Biochemist: The starting design is a nanobody against Stage III sporulation protein AH from Bacillales, with each chain numbered sequentially.

Target: MIFIEKDPQGKVYEQLIDLAFDICDEFHLVVRKDLGSTRKLQPVLKELEGSLKVMKKTNEWTGTILVGGQKAKVYYYHTDDYAREVVKKTANSLHSWLQPDLPEDLSFLKKGKPWLVNIAHEEESYIVTESEYLIGKIKEIEGLEISMES

Nanobody: QVQLVESGGGSVQAGGSLRLSCAASGYTFSPKAVGWFRQAPGKEREGVAALNTEDGTTYYADSVKGRFTVSLDNAKNTVYLQMNSLKPEDTALYYCAAFPRPSSLYGGLHYLFYWGQGTQVTVSA

Modelled complex:
């Protein structure tokens, strides 16, 4: 488990997103009605429409289980080249993926398993890998501040 | 290795009480976040209660609010769920889970890193 200690911004954000798109086959964005208006979210959801795999209404997604039976719309996307460019241009940092300006919790999956988990509301994010190769690639991202939890 | 072990489950009649325990080995609950979750057969897993062990902030599902209390005994390194006024709909497998960082508990726990195996609670009418 690799915790990201500081919000990846600018070039650090772009390099992390590129690595996530190279490794993973899926990412998600979350829309929570309980956080207010979703009007500002519609442009990016529209731009990503062509990359959409499925939308699920659920109380659980990567790194989060809602209490009290509330549900959110969780949009799952292919990590295709178009989506890569949209994700990189739409935000300048990983923790910017939170309402009301953007959908919540941009996170990446590999074969249905979480790889990069972003809990933007908590300013917490982490990478799930035991691969020494991938750990090496993550450490090569200059400016990415990490700590290891076993 | 971190291990979380739930205990205190069992059968009880409606209106009864149970106290669940979550003991940890290789892990210290404070200052961190911990939650109780449940899953009934054929149902989605749901969050029941959460505790930020740094500042004592708690969160409860509406269905259990006023009946359930989450707490920490630092001396025993044990988290408790006191369940009062139990109802048949509380019948489920109950899990404790922990996150190695403090959490605001906004809307419940957003991530749970360590999980127990669960303890069964059965409430008969």
């Amino acid at each position: 488990m690799i915790f990201i200690e500081k919000d990846p911004q600018g070039k650090v954000y772009e390099q992390l997103i590129d690595l996530a798109f190279d490794i993973c086959d899926e990412f998600h964005l979350v829309v929570r009605k309980d956080l207010g208006s979703t009007r500002k979210l519609q442009p990016v959801l529209k731009e990503l429409e062509g990359s959409l795999k499925v939308m699920k209404k659920t109380n659980e997604w990567t790194g989060t289980i809602l209490v009290g039976g509330q549900k959110a719309k969780v949009y799952y996307y292919h990590t295709d080249d178009y989506a890569r460019e949209v994700v990189k241009k739409t935000a300048n940092s990983l923790h910017s993926w939170l309402q009301p300006d953007l959908p919540e919790d941009l996170s990446f999956l590999k074969k249905g398993k979480p790889w990069l988990v972003n809990i933007a509301h908590e300013e917490e994010s982490y990478i799930v890998t035991e691969s020494e190769y991938l750990i090496g690639k993550i450490k090569e991202i200059e400016g990415l501040e990490i700590s290891m939890e076993s | 290795q971190v291990q979380l072990v739930e205990s205190g489950g069992g059968s009880v009649q409606a209106g009864g009480s149970l106290r669940l325990s979550c003991a940890a080995s290789g892990y210290t609950f404070s200052p961190k976040a911990v939650g109780w979750f449940r899953q009934a057969p054929g149902k989605e897993r749901e969050g029941v209660a959460a505790l930020n062990t740094e500042d004592g902030t708690t969160y409860y599902a509406d269905s259990v609010k006023g009946r359930f209390t989450v707490s920490l005994d630092n001396a025993k390194n044990t988290v408790y769920l006191q369940m009062n006024s139990l109802k048949p709909e509380d019948t489920a497998l109950y899990y404790c889970a922990a996150f190695p960082r403090p959490s605001s508990l906004y809307g419940g726990l957003h991530y749970l890193f360590y999980w127990g195996q669960g303890t069964q609670v059965t409430v008969s009418a």

How does it sit?

Structural biologist: Its CDR3 loop pairs backbone to backbone with target G63 and I65, hydrogen-bonds to target E122, and lies against target M1 and F3. Framework residues F37, R45 and W115 gather around target I65. All structures and outcomes here are computed, with no measured affinities behind them.

Biochemist: What happens with S103→D, S104→G, L109→S and Y111→W in CDR3?

Structural biologist: Predicted affinity decreases sharply, and no reliable pose emerges. Both original serines hydrogen-bond to target E122, so losing their hydroxyls and adding a negative charge may contribute.

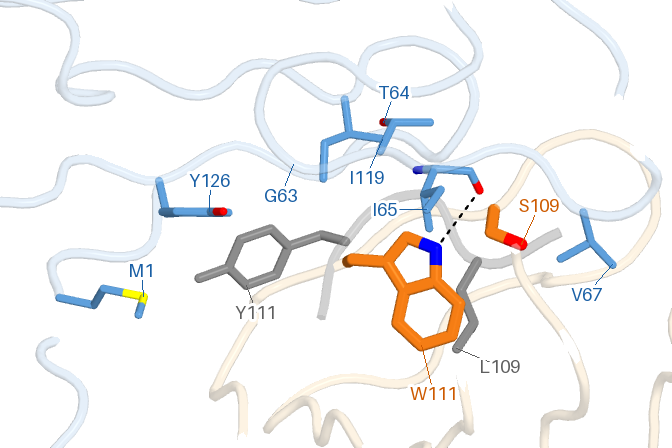
Y111→W and L109→S near target G63 and I65, with old side chains gray, new ones orange and target residues blue. In every panel, a dashed line is a polar contact in that particular model; the description keeps to bonds found in a majority of the models.

Biochemist: And L109→I with Y111→D?

Structural biologist: This candidate ranks far worse and cannot be placed with confidence. Y111 rests against target G63, and aspartate may be unwelcome with target E122 and E124 nearby.

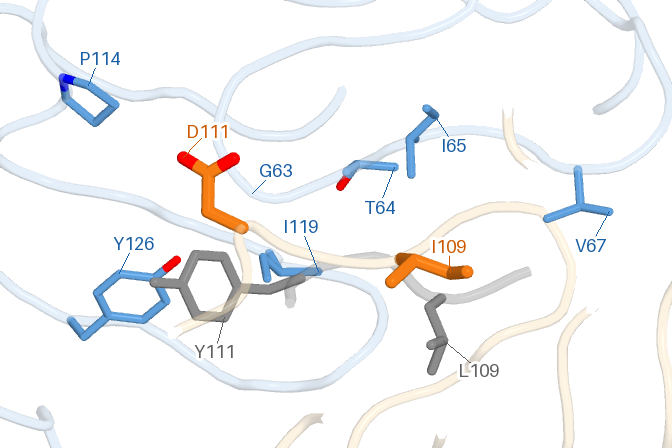
Y111→D and L109→I near target G63, I65 and I119.

Biochemist: What about P102→L and F113→G?

Structural biologist: The pair is predicted to be strongly deleterious, leaving the pose uncertain. P102 only grazes target E124, while F113 lies against target M1. Losing a proline and gaining a glycine could loosen the loop, besides removing that ring.

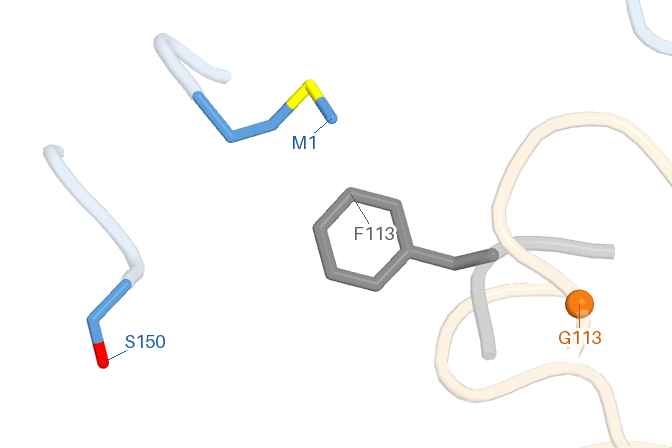
F113→G beside target M1 and S150.

Biochemist: How do L109→F and Y111→L fare?

Structural biologist: The modelled interface improves, and this becomes the incumbent. Both positions keep their backbone hydrogen bonds. F109 adds contact with target V67, while L111 settles against target I119, E122 and E124. A ring over valine and a leucine beside isoleucine plausibly bury more nonpolar surface, though neither edit is isolated. Binder Y106 also gains target R32.

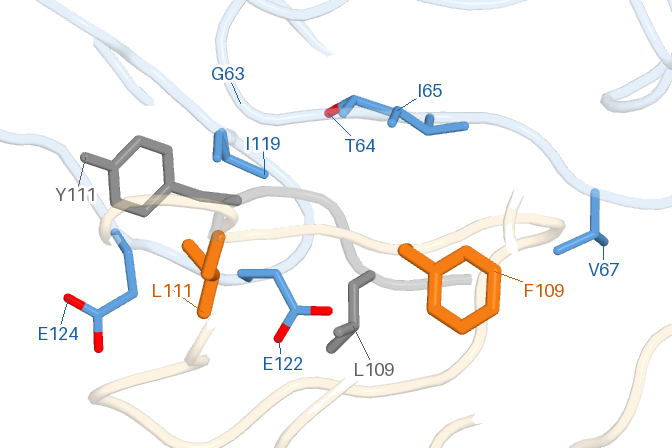
Y111→L and L109→F with target V67, I119, E122 and E124.

Biochemist: From there, K32→Y in CDR1 and G108→A in CDR3?

Structural biologist: That is a poorer predicted binder. Position 32 has no steady target contact either way. A108 gains contact with target L66, but binder L112 loses its backbone bond to target G63, so the methyl may nudge the loop out of place.

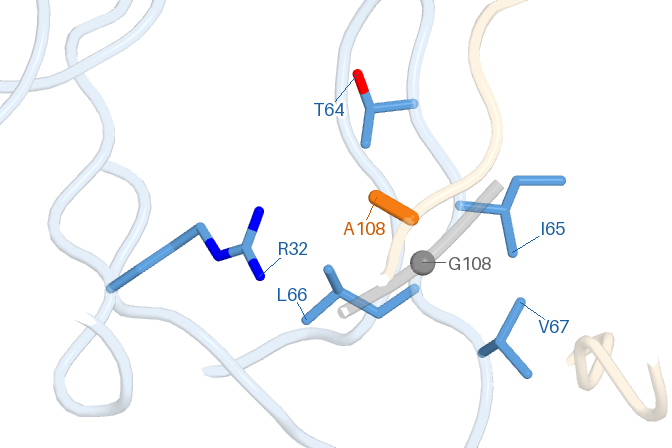
G108→A beside target I65, L66 and V67.

Biochemist: What of Y59→H in CDR2, with L105→Y, F109→W and F113→Y?

Structural biologist: Predicted affinity increases, and all four edits join the incumbent. Y105 reaches target V67, where leucine had no steady contact. W109 keeps its backbone bond and covers target L66 as well as V67. Y113 retains target M1 and Y126, trading F3 for V128. H59 gives up a faint touch on target V67. Broader aromatics seem to suit these hydrophobic patches, but no single edit can take the credit.

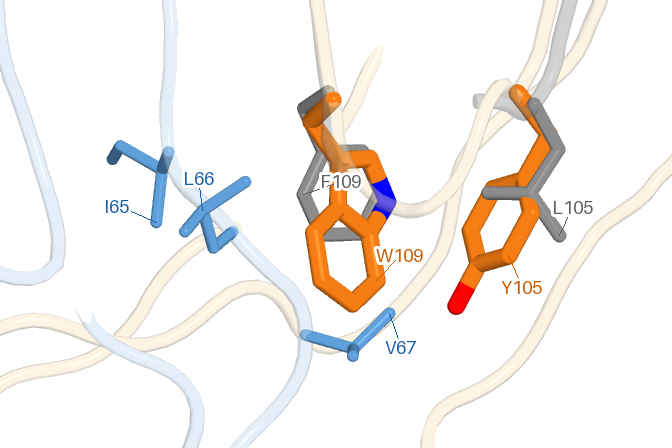
F109→W and L105→Y with target I65, L66 and V67.

Biochemist: And G108→T, L111→R, Y113→S and Y114→K?

Structural biologist: The candidate ranks far worse, with no dependable pose. L111 lies against target I119, and both tyrosines touch target M1. Polar or charged replacements probably suit those nonpolar partners badly.

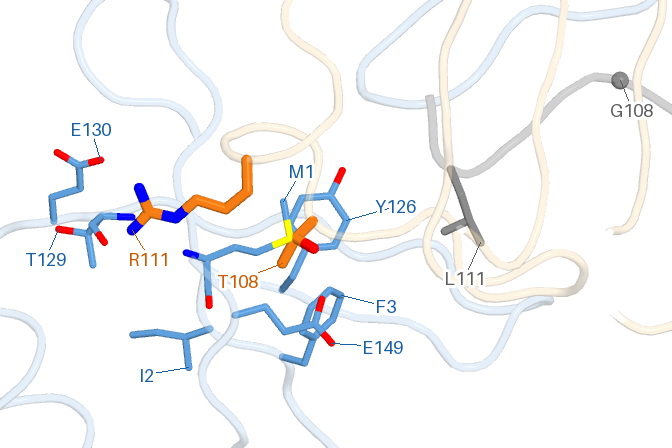
L111→R and G108→T overlaid on the incumbent's pose, with target M1, F3 and Y126.

Biochemist: What does reverting H59→Y do alongside G108→A?

Structural biologist: Predicted affinity decreases. Neither residue at 59 holds a steady contact. A108 again meets target L66, while binder Y106 loses its packing against target R32. Both alanine candidates fall behind, suggesting that glycine fits better, although each carries another edit.

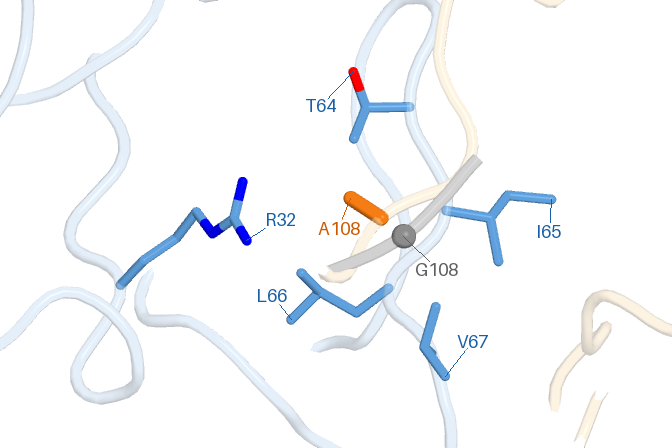
G108→A with target R32, L66 and V67.

Biochemist: How about F99→Y, P102→T, Y105→H and G107→R?

Structural biologist: The modelled interface deteriorates greatly, and the pose shifts. R107 forms a salt bridge with target E104 but lacks glycine's backbone bond to target V67. H105 leaves that valine for target E122, Y99 loses target M1, and Y106 loses target R32. The new polar contacts apparently cannot repay the rearrangement.

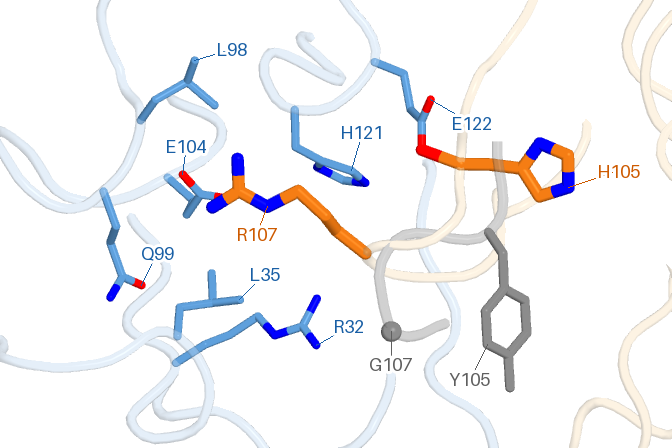
G107→R and Y105→H near target R32, E104 and E122.

Biochemist: And L112→T with Y113→R?

Structural biologist: It is a much poorer predicted binder, of uncertain placement. L112 lies along target G63, T64 and I65, and Y113 covers target M1, Y126 and V128. Both replacements probably sacrifice hydrophobic packing.

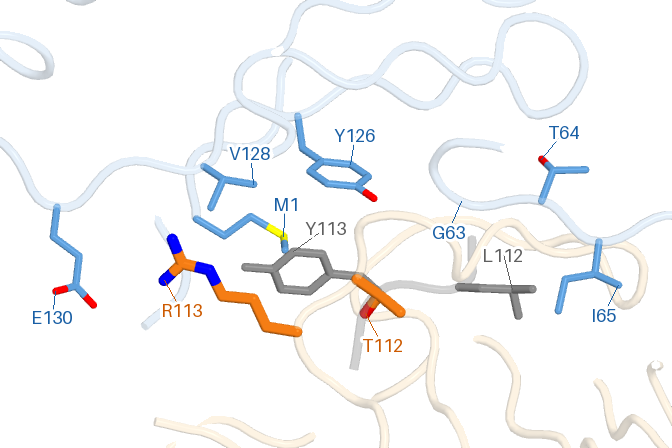
Y113→R and L112→T overlaid on the incumbent's pose, with target M1, I65 and Y126.

Biochemist: What follows from K32→Y and W109→F?

Structural biologist: This ranks worse. Position 32 still lacks steady contact. F109 keeps target I65 and V67 but loses L66, and binder H110 loses target E122. Tryptophan's extra reach is the likely difference, though K32→Y could contribute.

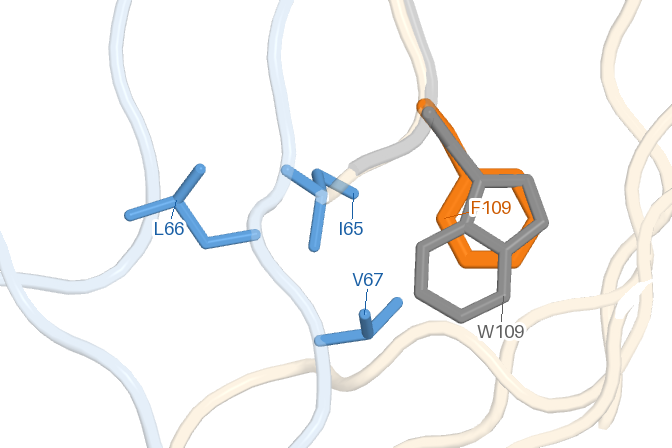
W109→F beside target I65, L66 and V67.

Biochemist: What about Y27→Q in CDR1, with G107→W, L111→I and Y114→F?

Structural biologist: Predicted affinity decreases steeply, without a trustworthy pose. Y27 has no steady contact, and the edits at 111 and 114 are chemically mild. One suspect is bulky tryptophan where G107 bonds to the backbone of target V67.

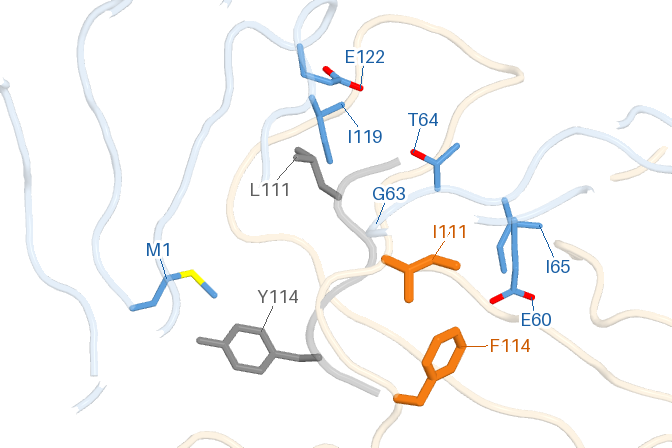
L111→I and Y114→F overlaid on the incumbent's pose, with target M1, G63 and I119.

Biochemist: And W109→K with L112→T?

Structural biologist: Together they are predicted to be highly deleterious, and the pose is unresolved. The original residues cover the target from G63 to V67. Lysine and threonine could offer the same backbone bonds, so side-chain packing probably matters too.

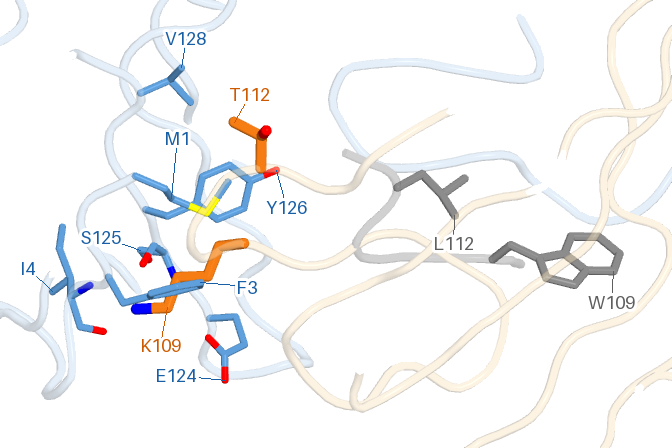
W109→K and L112→T overlaid on the incumbent's pose, with target M1, F3 and Y126.

Biochemist: How do Y27→H, Y106→H, G107→M and Y113→M do?

Structural biologist: They rank far worse, with no convincing placement. Y106 normally spans target R32, L35 and H121. Shrinking it, adding bulk at 107 or removing the ring beside target M1 could each hurt.

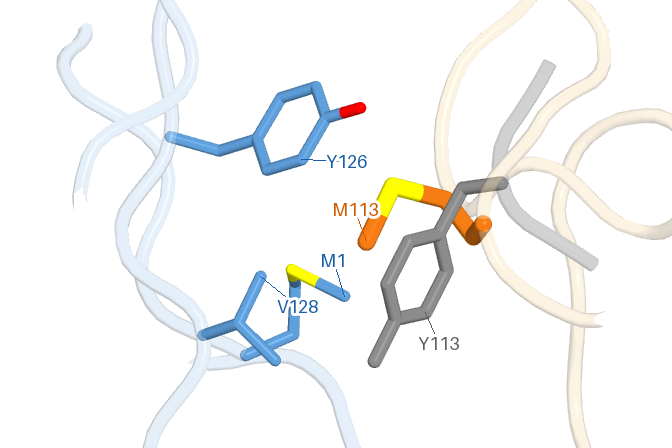
Y113→M with target M1, Y126 and V128.

Biochemist: What about F99→Y, S104→G, G107→A and L112→I?

Structural biologist: This is a far poorer predicted binder, and its pose is unreliable. The incumbent's S104, G107 and L112 hydrogen-bond to target E122, V67 and G63 respectively. Even modest edits might distort that arrangement, but the contacts single out no cause.

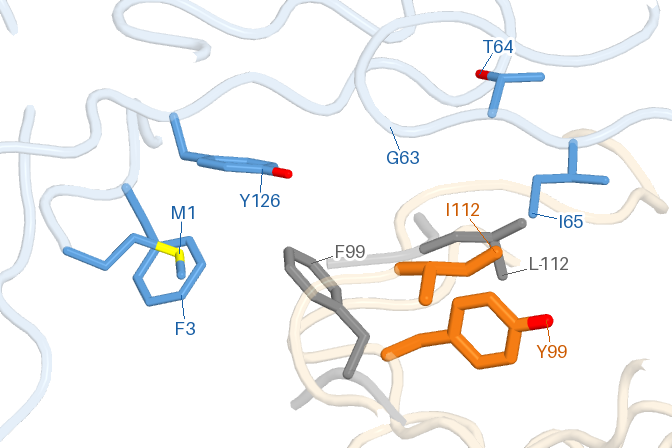
L112→I and F99→Y near target F3, G63, I65 and Y126.

Biochemist: And R101→V, S103→K, Y105→F and G107→F?

Structural biologist: Predicted affinity decreases greatly, leaving no clear pose. Valine cannot reproduce R101's salt bridges to target E5 and E124. S103's hydroxyl, which bonds to target E122, also goes, and F107 may crowd the loop.

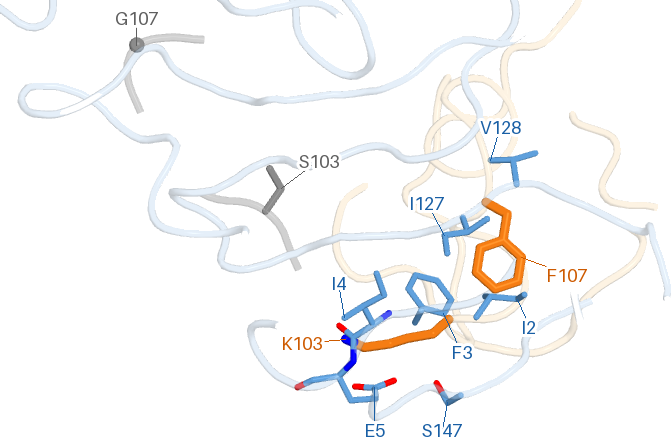
G107→F and S103→K overlaid on the incumbent's pose, with target F3, E5 and S147.

Biochemist: What happens with W109→F and Y113→G?

Structural biologist: The modelled interface deteriorates severely. The pose shifts, G113 holds no steady contact, F109 loses target L66, and binder F99 loses target M1 and F3. The drop exceeds that of the other W109→F candidate, which points toward the missing ring at 113.

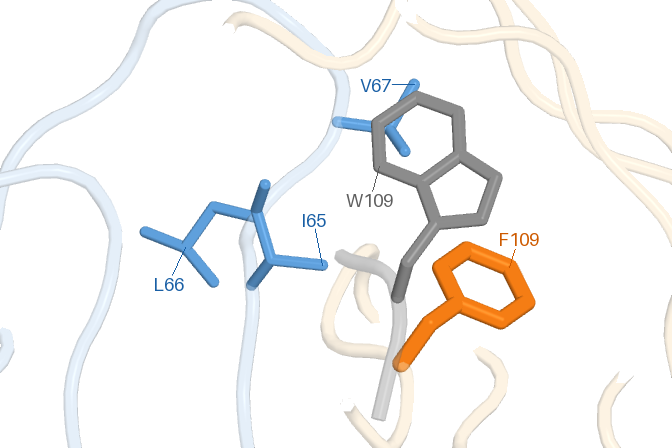
W109→F with target I65, L66 and V67.

Biochemist: Which design is best overall?

Structural biologist: The incumbent carrying Y59→H, L105→Y, L109→W, Y111→L and F113→Y. It ranks far better than the start, and its interface is confidently predicted.

Its sequence: QVQLVESGGGSVQAGGSLRLSCAASGYTFSPKAVGWFRQAPGKEREGVAALNTEDGTTHYADSVKGRFTVSLDNAKNTVYLQMNSLKPEDTALYYCAAFPRPSSYYGGWHLLYYWGQGTQVTVSA

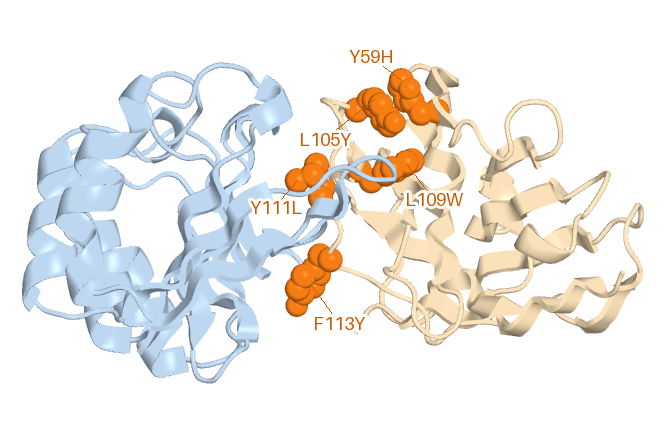
The final complex, with the target pale blue, the binder pale orange and side chains that differ from the start as orange spheres.

Biochemist: So what does this target want from a binder?

Structural biologist: The predictions favor a CDR3 whose backbone at 107, 109, 111 and 112 pairs with target V67, I65 and G63, with largely hydrophobic side chains around it. That means tryptophan at 109 and tyrosine at 105 over target V67, leucines at 111 and 112, and aromatics at 99 and 113 against target M1 and Y126.

They also favor keeping R101 between target E5 and E124, serines 103 and 104 beside target E122, Y106 against target R32 and L35, and the framework contacts around target I65. They disfavor replacing glycines 107 and 108, or putting small or charged residues at 109, 111 and 113. Because the edits come in groups, each preference at a single position remains an inference.